# Mutations in an antibody Fv against Protein C10

Target, Protein C10 from Endopterygota: MSYLTNFTNETGKSILVDILKTINLAENSQKITEAKAIAGKEMIAMMQYVFPIVMQIQIDVIKNYGFAANREGLC

Starting Fv, with heavy (HC) and light (LC) chains each numbered sequentially: VH: QVQLQQSGPELVKPGASVKMSCKASGYTSTLIYTGWVKQRTGQGLEWIGEIFLDYGFTYYNEKFKDKATLTADKSSNTAYMQLSSLTSEDSAVYFCARRGVKHGAAFVYWGQGTTVTVSS VL: DIELTQSPASLSASVGETVTITCRASGNINNFLAWYQQKQGKSPQLLVYKASNLADGVPSRFSGSGSGTQYSLKINSLQPEDFGSYYCQHPLSSEGETFGGGTKLEIK

Here is the predicted structure of the unmutated complex.
């Protein structure tokens, strides 16, 4: 079993944990709650005002790990 | 109390660009969506686009996609709109607006408007 | 994109009269509709949100109604301060963030 395979699996778990932790930070939870209140109950409004915030949190967390994967010699 | 303060009037020549600002006060650090609305003299309201100050995400009305550029500075709670390649059709009042909590996404807070006059 | 057809474009009425302005959507907007008042030279002000809810400080002589594709703003017992322009809006950017064409309400 290669160290790259084990590192990739452990990195994937860490990313998921960090996404969940980041979503639950007080400032992000407050942003999401406010966006929900702006959108109301409509699905299309939820996708417009709430979903982009969640997606950006995911992107920001993944960016912190992207350099590590590239540095491990994906070239 | 939330207030939106817009930059002053602009008198510009055709072909020029103009950049206006919309600063919010009375807010406590929460993510803000700022929309922009055009109104020509004696005409109705047209939505230009919006920006999410915290992340800089933008949505544009297709009609204005090549005319307007939305930017923001979260630290100063200020949104900006730049209009390029000005023509007489761009002479209008431009409002910024923000959506209210539990108001069905309606615009509750409005700036006083920035008047742009394009003349030769 | 949702289009809004607002009617009438202009309306003359006397103080004390009751008027109704209508807004028709090109598709079902599920009460996701706002009404604004704009006095000449001023910014718009929210009157009604979610089709029928009065914004804070709006007099009870204003009322919104409708569902699906048909919506109305009613003004009972017009006052001198009610004259100006009125706009409906579907406040959803992914569907165009559309405003109605407006109704100019003038003193008869």
């Amino acid at each position: 079993m290669s160290y790259l395979t084990n590192f990739t699996n452990e990195t994937g778990k860490s990313i998921l944990v960090d996404i969940l932790k980041t979503i639950n930070l007080a400032e992000n939870s407050q942003k999401i709650t406010e966006a929900k209140a702006i959108a109301g109950k409509e699905m299309i409004a939820m996708m417009q005002y709430v979903f982009p915030i969640v997606m950006q949190i995911q992107i920001d967390v993944i960016k912190n790990y992207g350099f590590a994967a590239n540095r491990e010699g994906l070239c | 109390q939330v207030q939106l303060q817009q930059s002053g009037p602009e008198l510009v020549k055709p072909g020029a660009s103009v950049k206006m600002s919309c600063k919010a006060s009375g807010y406590t650090s929460t993510l803000i969506y700022t929309g922009w609305v055009k109104q020509r003299t004696g005409q109705g309201l047209e939505w230009i686009g919006e920006i999410f100050l915290d992340y800089g995400f933008t949505y544009y009305n297709e009609k204005f996609k090549d005319k307007a550029t939305l930017t923001a500075d979260k630290s100063s709670n200020t949104a900006y709109m730049q209009l390029s390649s000005l023509t007489s059709e761009d002479s209008a009042v431009y409002f910024c607006a923000r959506r209210g909590v539990k108001h069905g996404a309606a615009f509750v807070y409005w700036g006083q408007g920035t008047t742009v006059t394009v003349s030769s | 994109d949702i289009e809004l057809t607002q009617s009438p474009a202009s309306l003359s009425a006397s103080v004390g009269e009751t008027v109704t302005i209508t807004c028709r959507a090109s598709g079902n907007i599920n009460n996701f509709l706002a009404w604004y008042q704009q006095k000449q030279g001023k910014s718009p002000q929210l009157l009604v949100y979610k089709a029928s809810n009065l914004a804070d400080g709006v007099p009870s002589r204003f009322s919104g109604s409708g569902s699906g594709t048909q919506y109305s703003l009613k003004i009972n017992s017009l006052q001198p301060e009610d004259f100006g322009s009125y706009y409906c809006q579907h406040p959803l950017s992914s569907e165009g963030e559309t405003f109605g064409g407006g109704t100019k309400l003038e003193i008869k």

All structures and binding effects here were predicted by computation, and none was measured.

## Design 1: HC Y33→K + LC L92→Y

HC Y33 lay against target I38 and Y49 and hydrogen-bonded to the Y49 backbone, while LC L92 touched target I44, A45 and Y49. The modelled interaction got weaker, so the starting Fv remained the running best. No reliable pose emerged. Lysine may have suited the nonpolar patch poorly, or tyrosine may have crowded the leucine's site.

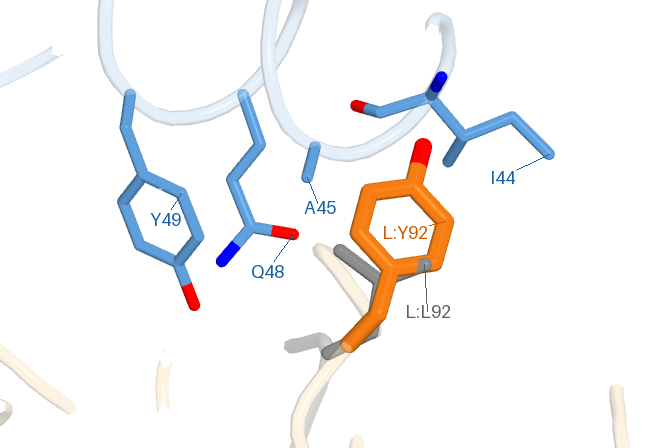
LC L92→Y laid onto the earlier pose near target I44, A45, Q48 and Y49, with the old side chain gray, the new one orange and target residues blue. In every panel, a dashed line is a polar contact in that particular model; some don't hold up in repeat predictions, and the text doesn't count them.

## Design 2: HC D54→V + LC L92→W

HC D54 formed a salt bridge with target K31, and LC L92 again had its contacts with target I44, A45 and Y49. This pair also weakened the modelled interaction and was dropped. The pose was uncertain. A second setback with an aromatic at LC 92 suggested limited room, although the loss of aspartate could have contributed.

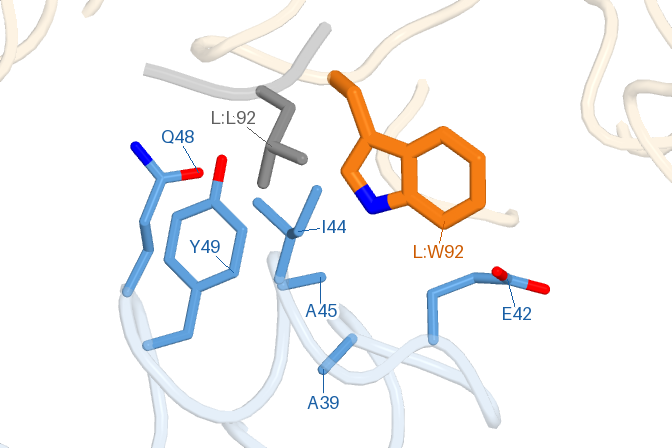
LC L92→W with target E42, I44, A45, Q48 and Y49.

## Design 3: HC A105→P + LC S94→I

HC A105 rested on target Y49, and LC S94 hydrogen-bonded to target Q48 through both backbone and side chain. The modelled interaction got stronger, making this the running best. HC P105 reached target I38 as well as Y49. LC I94 kept the backbone bond and packed against target I44, M47 and Q48. Elsewhere, HC E50 gained a hydrogen bond to target Q48 and HC Y33 lost its bond to target Y49. Broader nonpolar contact probably helped, from either mutation or both.

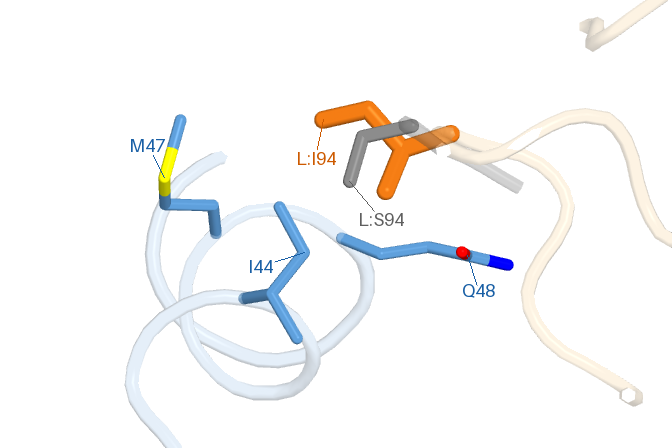
LC S94→I with target I44, M47 and Q48.

## Design 4: HC L31→S + HC G100→A

HC L31 covered target E34, A35 and I38, with a backbone hydrogen bond to E34, whereas HC G100 only grazed target I38. The result was a weaker modelled interaction, and design 3 stayed. The complex could not be placed reliably. Serine was plausibly too small and polar to cover that helix, though the alanine's effect could not be separated.

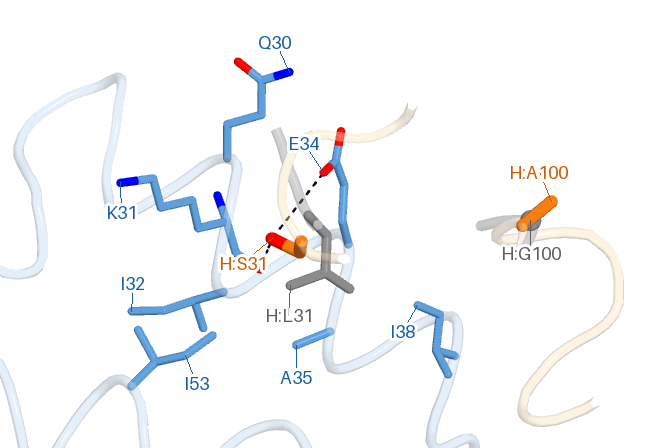
HC L31→S + HC G100→A with target K31, E34, A35 and I38.

## Design 5: HC L31→I + HC D54→N + LC F32→Y

HC L31 sat on target E34, A35 and I38. HC D54 paired with target K31 but lay near the like-charged E27, and LC F32 touched target E42 and A45. Together the mutations strengthened the modelled interaction and were carried forward.

HC I31 kept leucine's contacts and added target K31. HC N54 gave up both the salt bridge and the repulsion. LC Y32 hydrogen-bonded to the backbone of target A39 and E42, probably through its new hydroxyl. These gains may have outweighed the losses, which included a salt bridge from HC K74 to target E27.

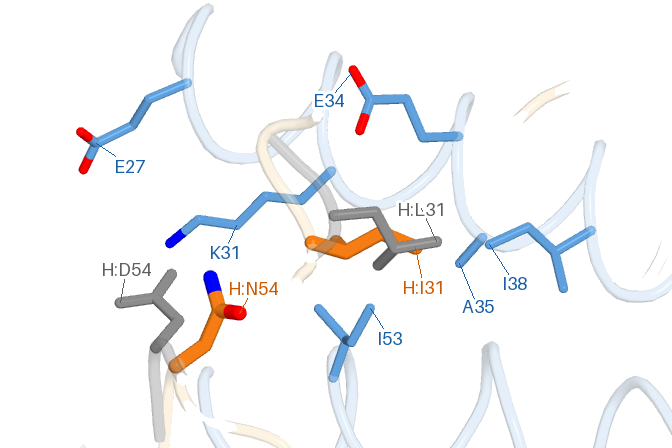
HC L31→I + HC D54→N with target E27, K31, E34, A35 and I38.

## Design 6: HC S29→Y + HC G104→H

HC S29 hydrogen-bonded to target E34, and HC G104 brushed target A37 and I38. The modelled interaction was essentially unchanged, so design 5 stayed. HC Y29 traded the hydrogen bond for packing on E34, while HC H104 merely skimmed target A37 through G40. Both positions seemed to have room for a ring but little use for it.

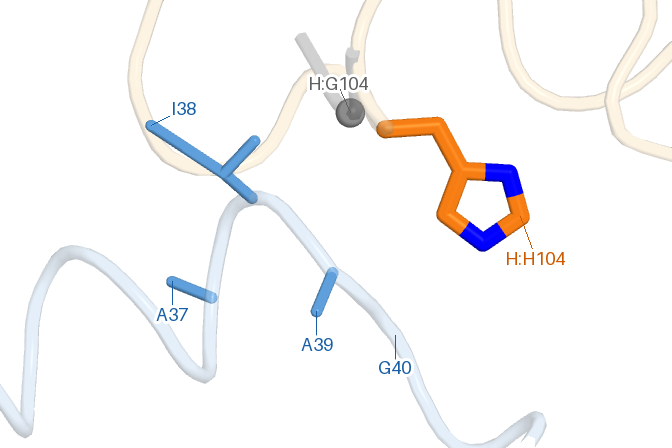
HC G104→H with target A37, I38, A39 and G40.

## Design 7: HC Y33→E + HC G104→W

HC Y33 packed against target Y49 and bonded to its backbone; HC G104 lay just within reach of target A37 and I38. The modelled interaction got much weaker, and the pair was discarded. No dependable pose was found. Replacing an aromatic contact with a charge was a likely cause, though tryptophan might have been too large where histidine had fitted.

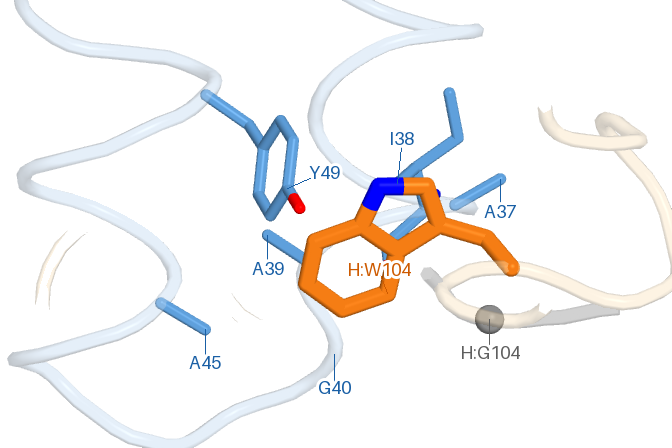
HC G104→W laid onto the earlier pose near target A37, I38, A39 and Y49.

## Design 8: HC Y33→G + LC E95→M

HC Y33 had the same hold on target Y49, and LC E95 touched target I44. A much weaker modelled interaction left design 5 in place. Again the pose was unresolved. Lysine, glutamate and glycine at HC 33 had all accompanied this result, which pointed to a need for the tyrosine, although it was never mutated alone.

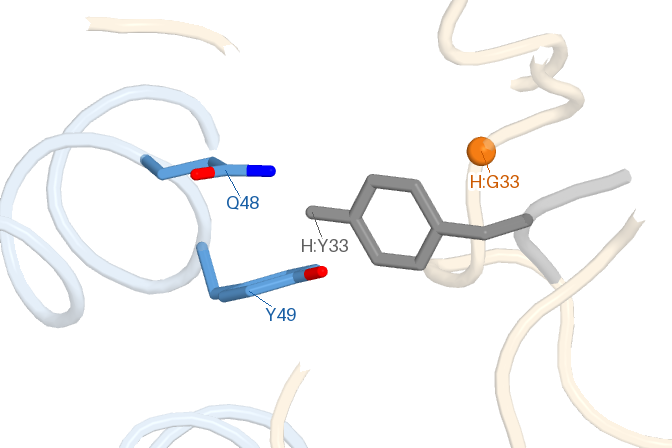
HC Y33→G with target Q48 and Y49.

## Design 9: LC P91→N + LC E97→Q

The backbone of LC P91 hydrogen-bonded to target Y49, while LC E97 had no lasting target contact. The modelled interaction got stronger, and this became the running best. The mutated residues' own contacts did not change and so did not explain the gain. Removing proline may have let the loop resettle: LC L92 shifted from target A45 and Y49 toward E42, and LC N30 gained a hydrogen bond to E42.

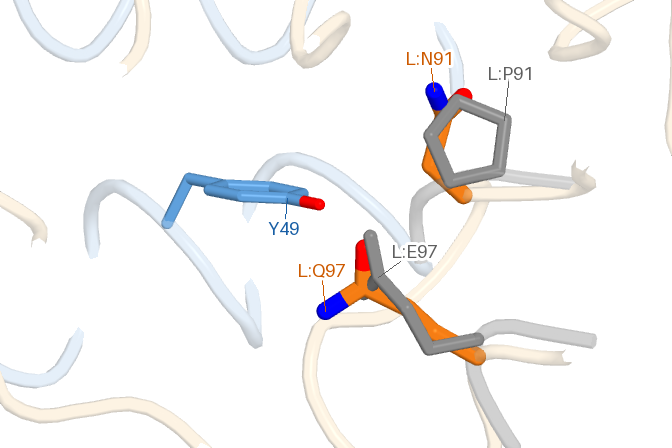
LC P91→N + LC E97→Q with target Y49.

## Design 10: HC F52→V + HC G100→S

HC F52 leaned on target I53, and HC G100 lightly touched target I38. With both mutated, the modelled interaction grew stronger, giving a new running best. HC V52 made no stable contact, and HC S100 still only grazed I38. Any benefit was probably indirect, since HC I31 moved from target I38 to I53 while HC Y33 and V101 closed onto I38.

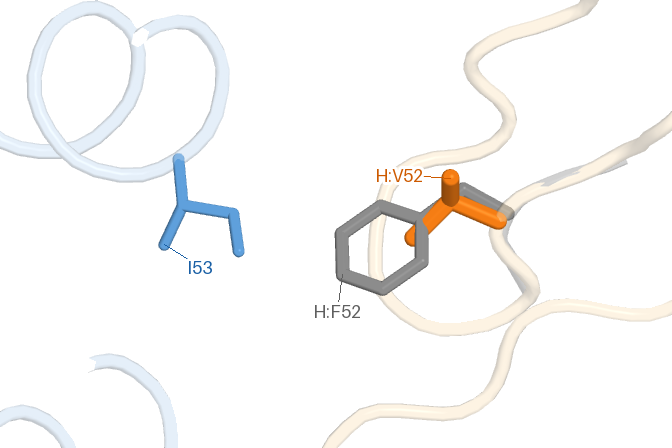
HC F52→V with target I53.

## Design 11: LC Y32→D + LC I94→Y

LC Y32 packed against target A39, E42 and A45, bonding to the backbone of A39 and E42. LC I94 lay on target Q48 and Y49, with a backbone bond to Q48. The modelled interaction weakened sharply, and design 10 stayed. LC D32 lost contact with the target, and LC Y94 retained only Q48. HC V101 and P105 also came off target I38, and P105 off Y49, so the cost may have come from loosening this wider nonpolar patch.

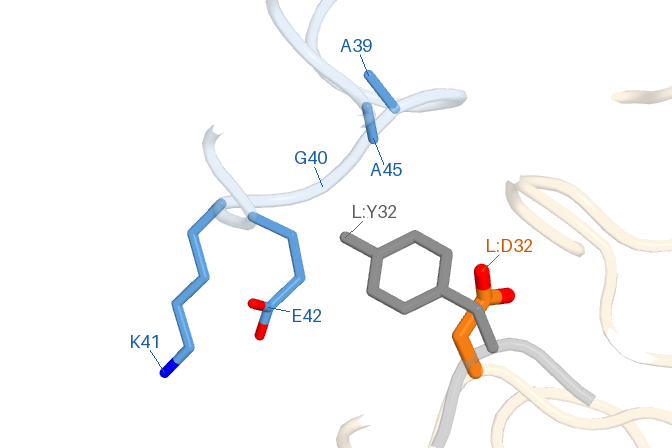
LC Y32→D with target A39, G40, K41, E42 and A45.

## Design 12: HC T34→M + LC N30→S + LC E95→D

HC T34 had no persistent target contact. LC N30 touched and hydrogen-bonded to target E42, and the LC E95 backbone bonded to target Q48. The modelled interaction held steady, and the mutations were not kept. HC M34 made no lasting contact either, and LC S30 touched E42 without the hydrogen bond. LC D95 preserved the bond to Q48, as a backbone contact could survive a shorter side chain.

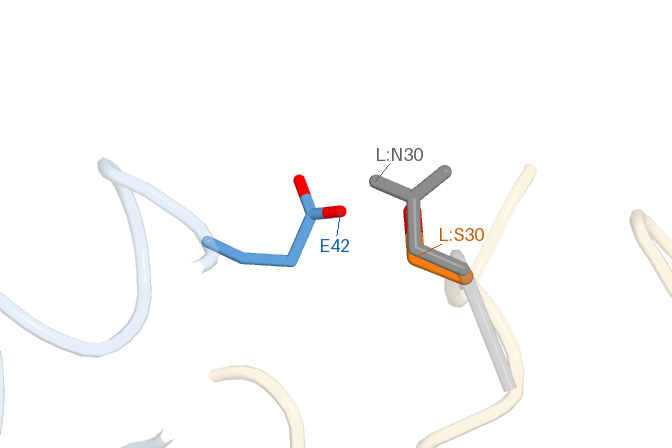
LC N30→S with target E42.

## Design 13: LC N30→H + LC Y32→D + LC S93→R

LC N30 bonded to target E42, LC Y32 engaged target A39, E42 and A45, and LC S93 rested on target Q48. Little changed in the modelled interaction, so design 10 stayed. LC H30 kept only packing on E42, and LC D32 scarcely reached A39. LC R93 extended to target I44, and HC R99 gained a hydrogen bond to target Y49. Either these gains offset the lost tyrosine, or LC I94→Y had caused much of the drop in design 11.

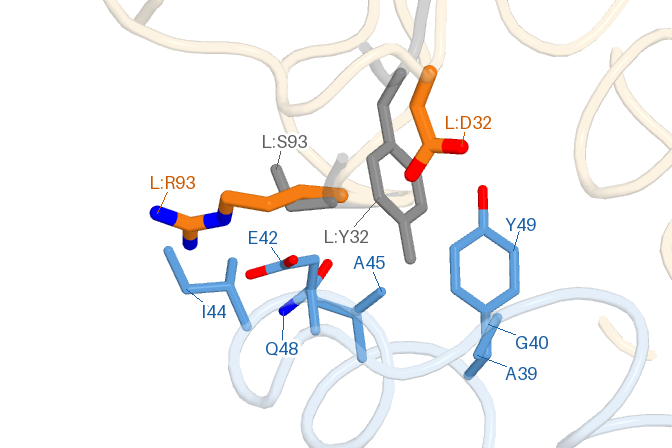
LC Y32→D + LC S93→R with target A39, E42, I44, A45 and Q48.

## Design 14: HC T34→M + LC N30→S

HC T34 lacked a stable contact, and LC N30 hydrogen-bonded to target E42. The modelled interaction was again about level, and neither mutation was kept. HC M34 still did not engage the target, while LC S30 touched E42 without bonding, suggesting that this hydrogen bond contributed little.

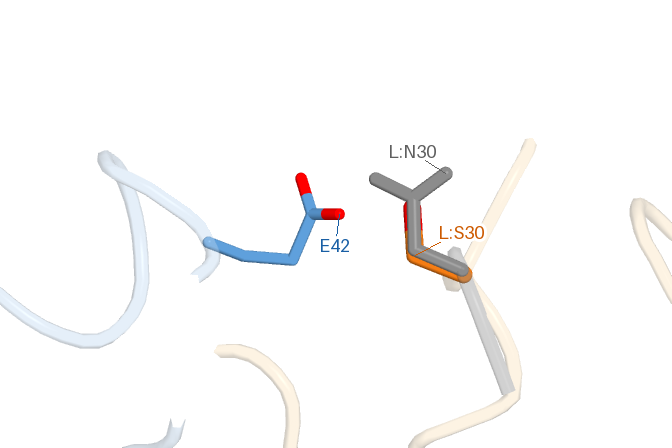
LC N30→S with target E42.

## Design 15: LC N30→S + LC E95→D

LC N30 bonded to target E42, and the LC E95 backbone to target Q48. No clear shift in the modelled interaction followed, leaving design 10 in place. LC S30 again lost its hydrogen bond and LC D95 kept its own. Both sites appeared to tolerate a smaller polar side chain.

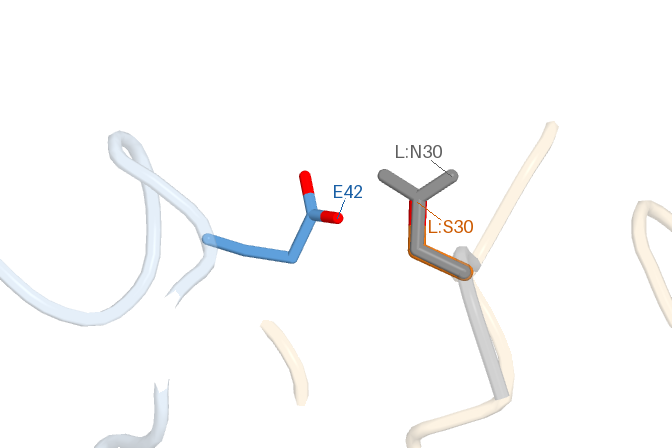
LC N30→S beside target E42.

## Design 16: HC R99→K + HC G104→A

HC R99 spanned target I38 and Y49, with HC G104 at the fringe of target A37 and I38. The modelled interaction got far weaker, and the pair was dropped. HC K99 packed against and bonded to Y49 but left I38. HC A104 touched I38, while HC V101 and P105 lost it. Since histidine had been tolerated at HC 104, losing arginine's broad, flat end seemed the likelier cause, though this was not isolated.

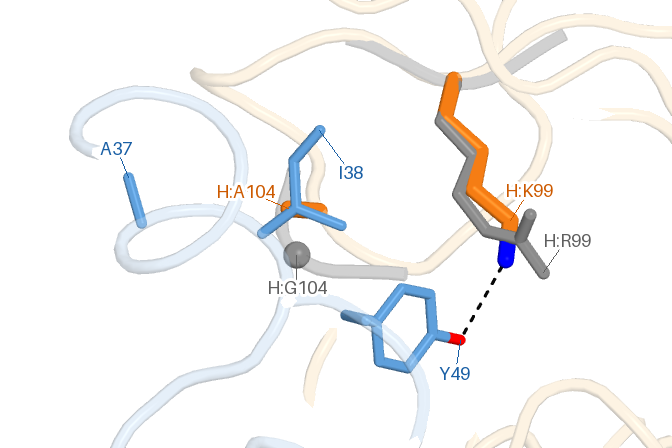
HC R99→K + HC G104→A with target A37, I38 and Y49.

## Design 17: HC N54→K + LC K50→Q

HC N54 made a glancing contact with target K31, as did LC K50 with target G40. A large weakening of the modelled interaction followed, and design 10 stayed. HC K54 pressed against the like-charged K31, LC Q50 had no lasting contact, and HC I31 lost its packing on target E34. Repulsion between the lysines was the most plausible reason, though the LC mutation may have contributed.

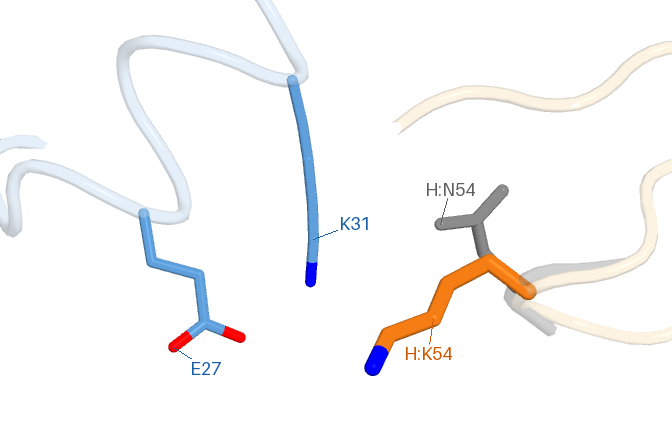
HC N54→K with target E27 and K31.

## The overall best design

Design 10 finished best, with a confidently predicted interface and a much stronger modelled interaction than the starting Fv. It carried HC L31→I + HC F52→V + HC D54→N + HC G100→S + HC A105→P, together with LC F32→Y + LC P91→N + LC S94→I + LC E97→Q.

Final sequence: VH: QVQLQQSGPELVKPGASVKMSCKASGYTSTIIYTGWVKQRTGQGLEWIGEIVLNYGFTYYNEKFKDKATLTADKSSNTAYMQLSSLTSEDSAVYFCARRSVKHGPAFVYWGQGTTVTVSS VL: DIELTQSPASLSASVGETVTITCRASGNINNYLAWYQQKQGKSPQLLVYKASNLADGVPSRFSGSGSGTQYSLKINSLQPEDFGSYYCQHNLSIEGQTFGGGTKLEIK

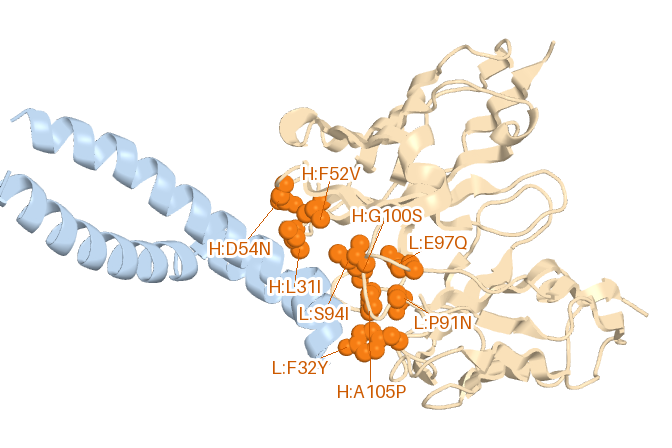
The whole final complex, with the target pale blue, the binder pale orange and side chains that differ from the start as orange spheres.

## What Protein C10 wants from a binder

Because mutations always came in groups, preferences at single positions remain inferences. The predictions favored close cover of target I38 and Y49 by tyrosine at HC 33, arginine at HC 99, valine at HC 101 and proline at HC 105. They also favored branched nonpolar residues at HC 31, against target K31, E34, A35 and I53, and at LC 92 and 94, along target I44, Q48 and Y49.

Around this core, aromatic HC Y55 and F57 covered target P52, I53 and Q56, though neither was varied. The backbone of LC 91, 94 and 95 hydrogen-bonded to target Q48 and Y49. Neutral asparagine suited HC 54, between oppositely charged target E27 and K31. Tyrosine suited LC 32, against the backbone of target A39 and E42, but was dispensable in one combination. HC 29, HC 34 and LC 30 tolerated the mutations tried without gain.

The predictions argued against replacing HC Y33 or R99, serine at HC 31, large aromatics at LC 92 or 94, and a positive charge facing target K31.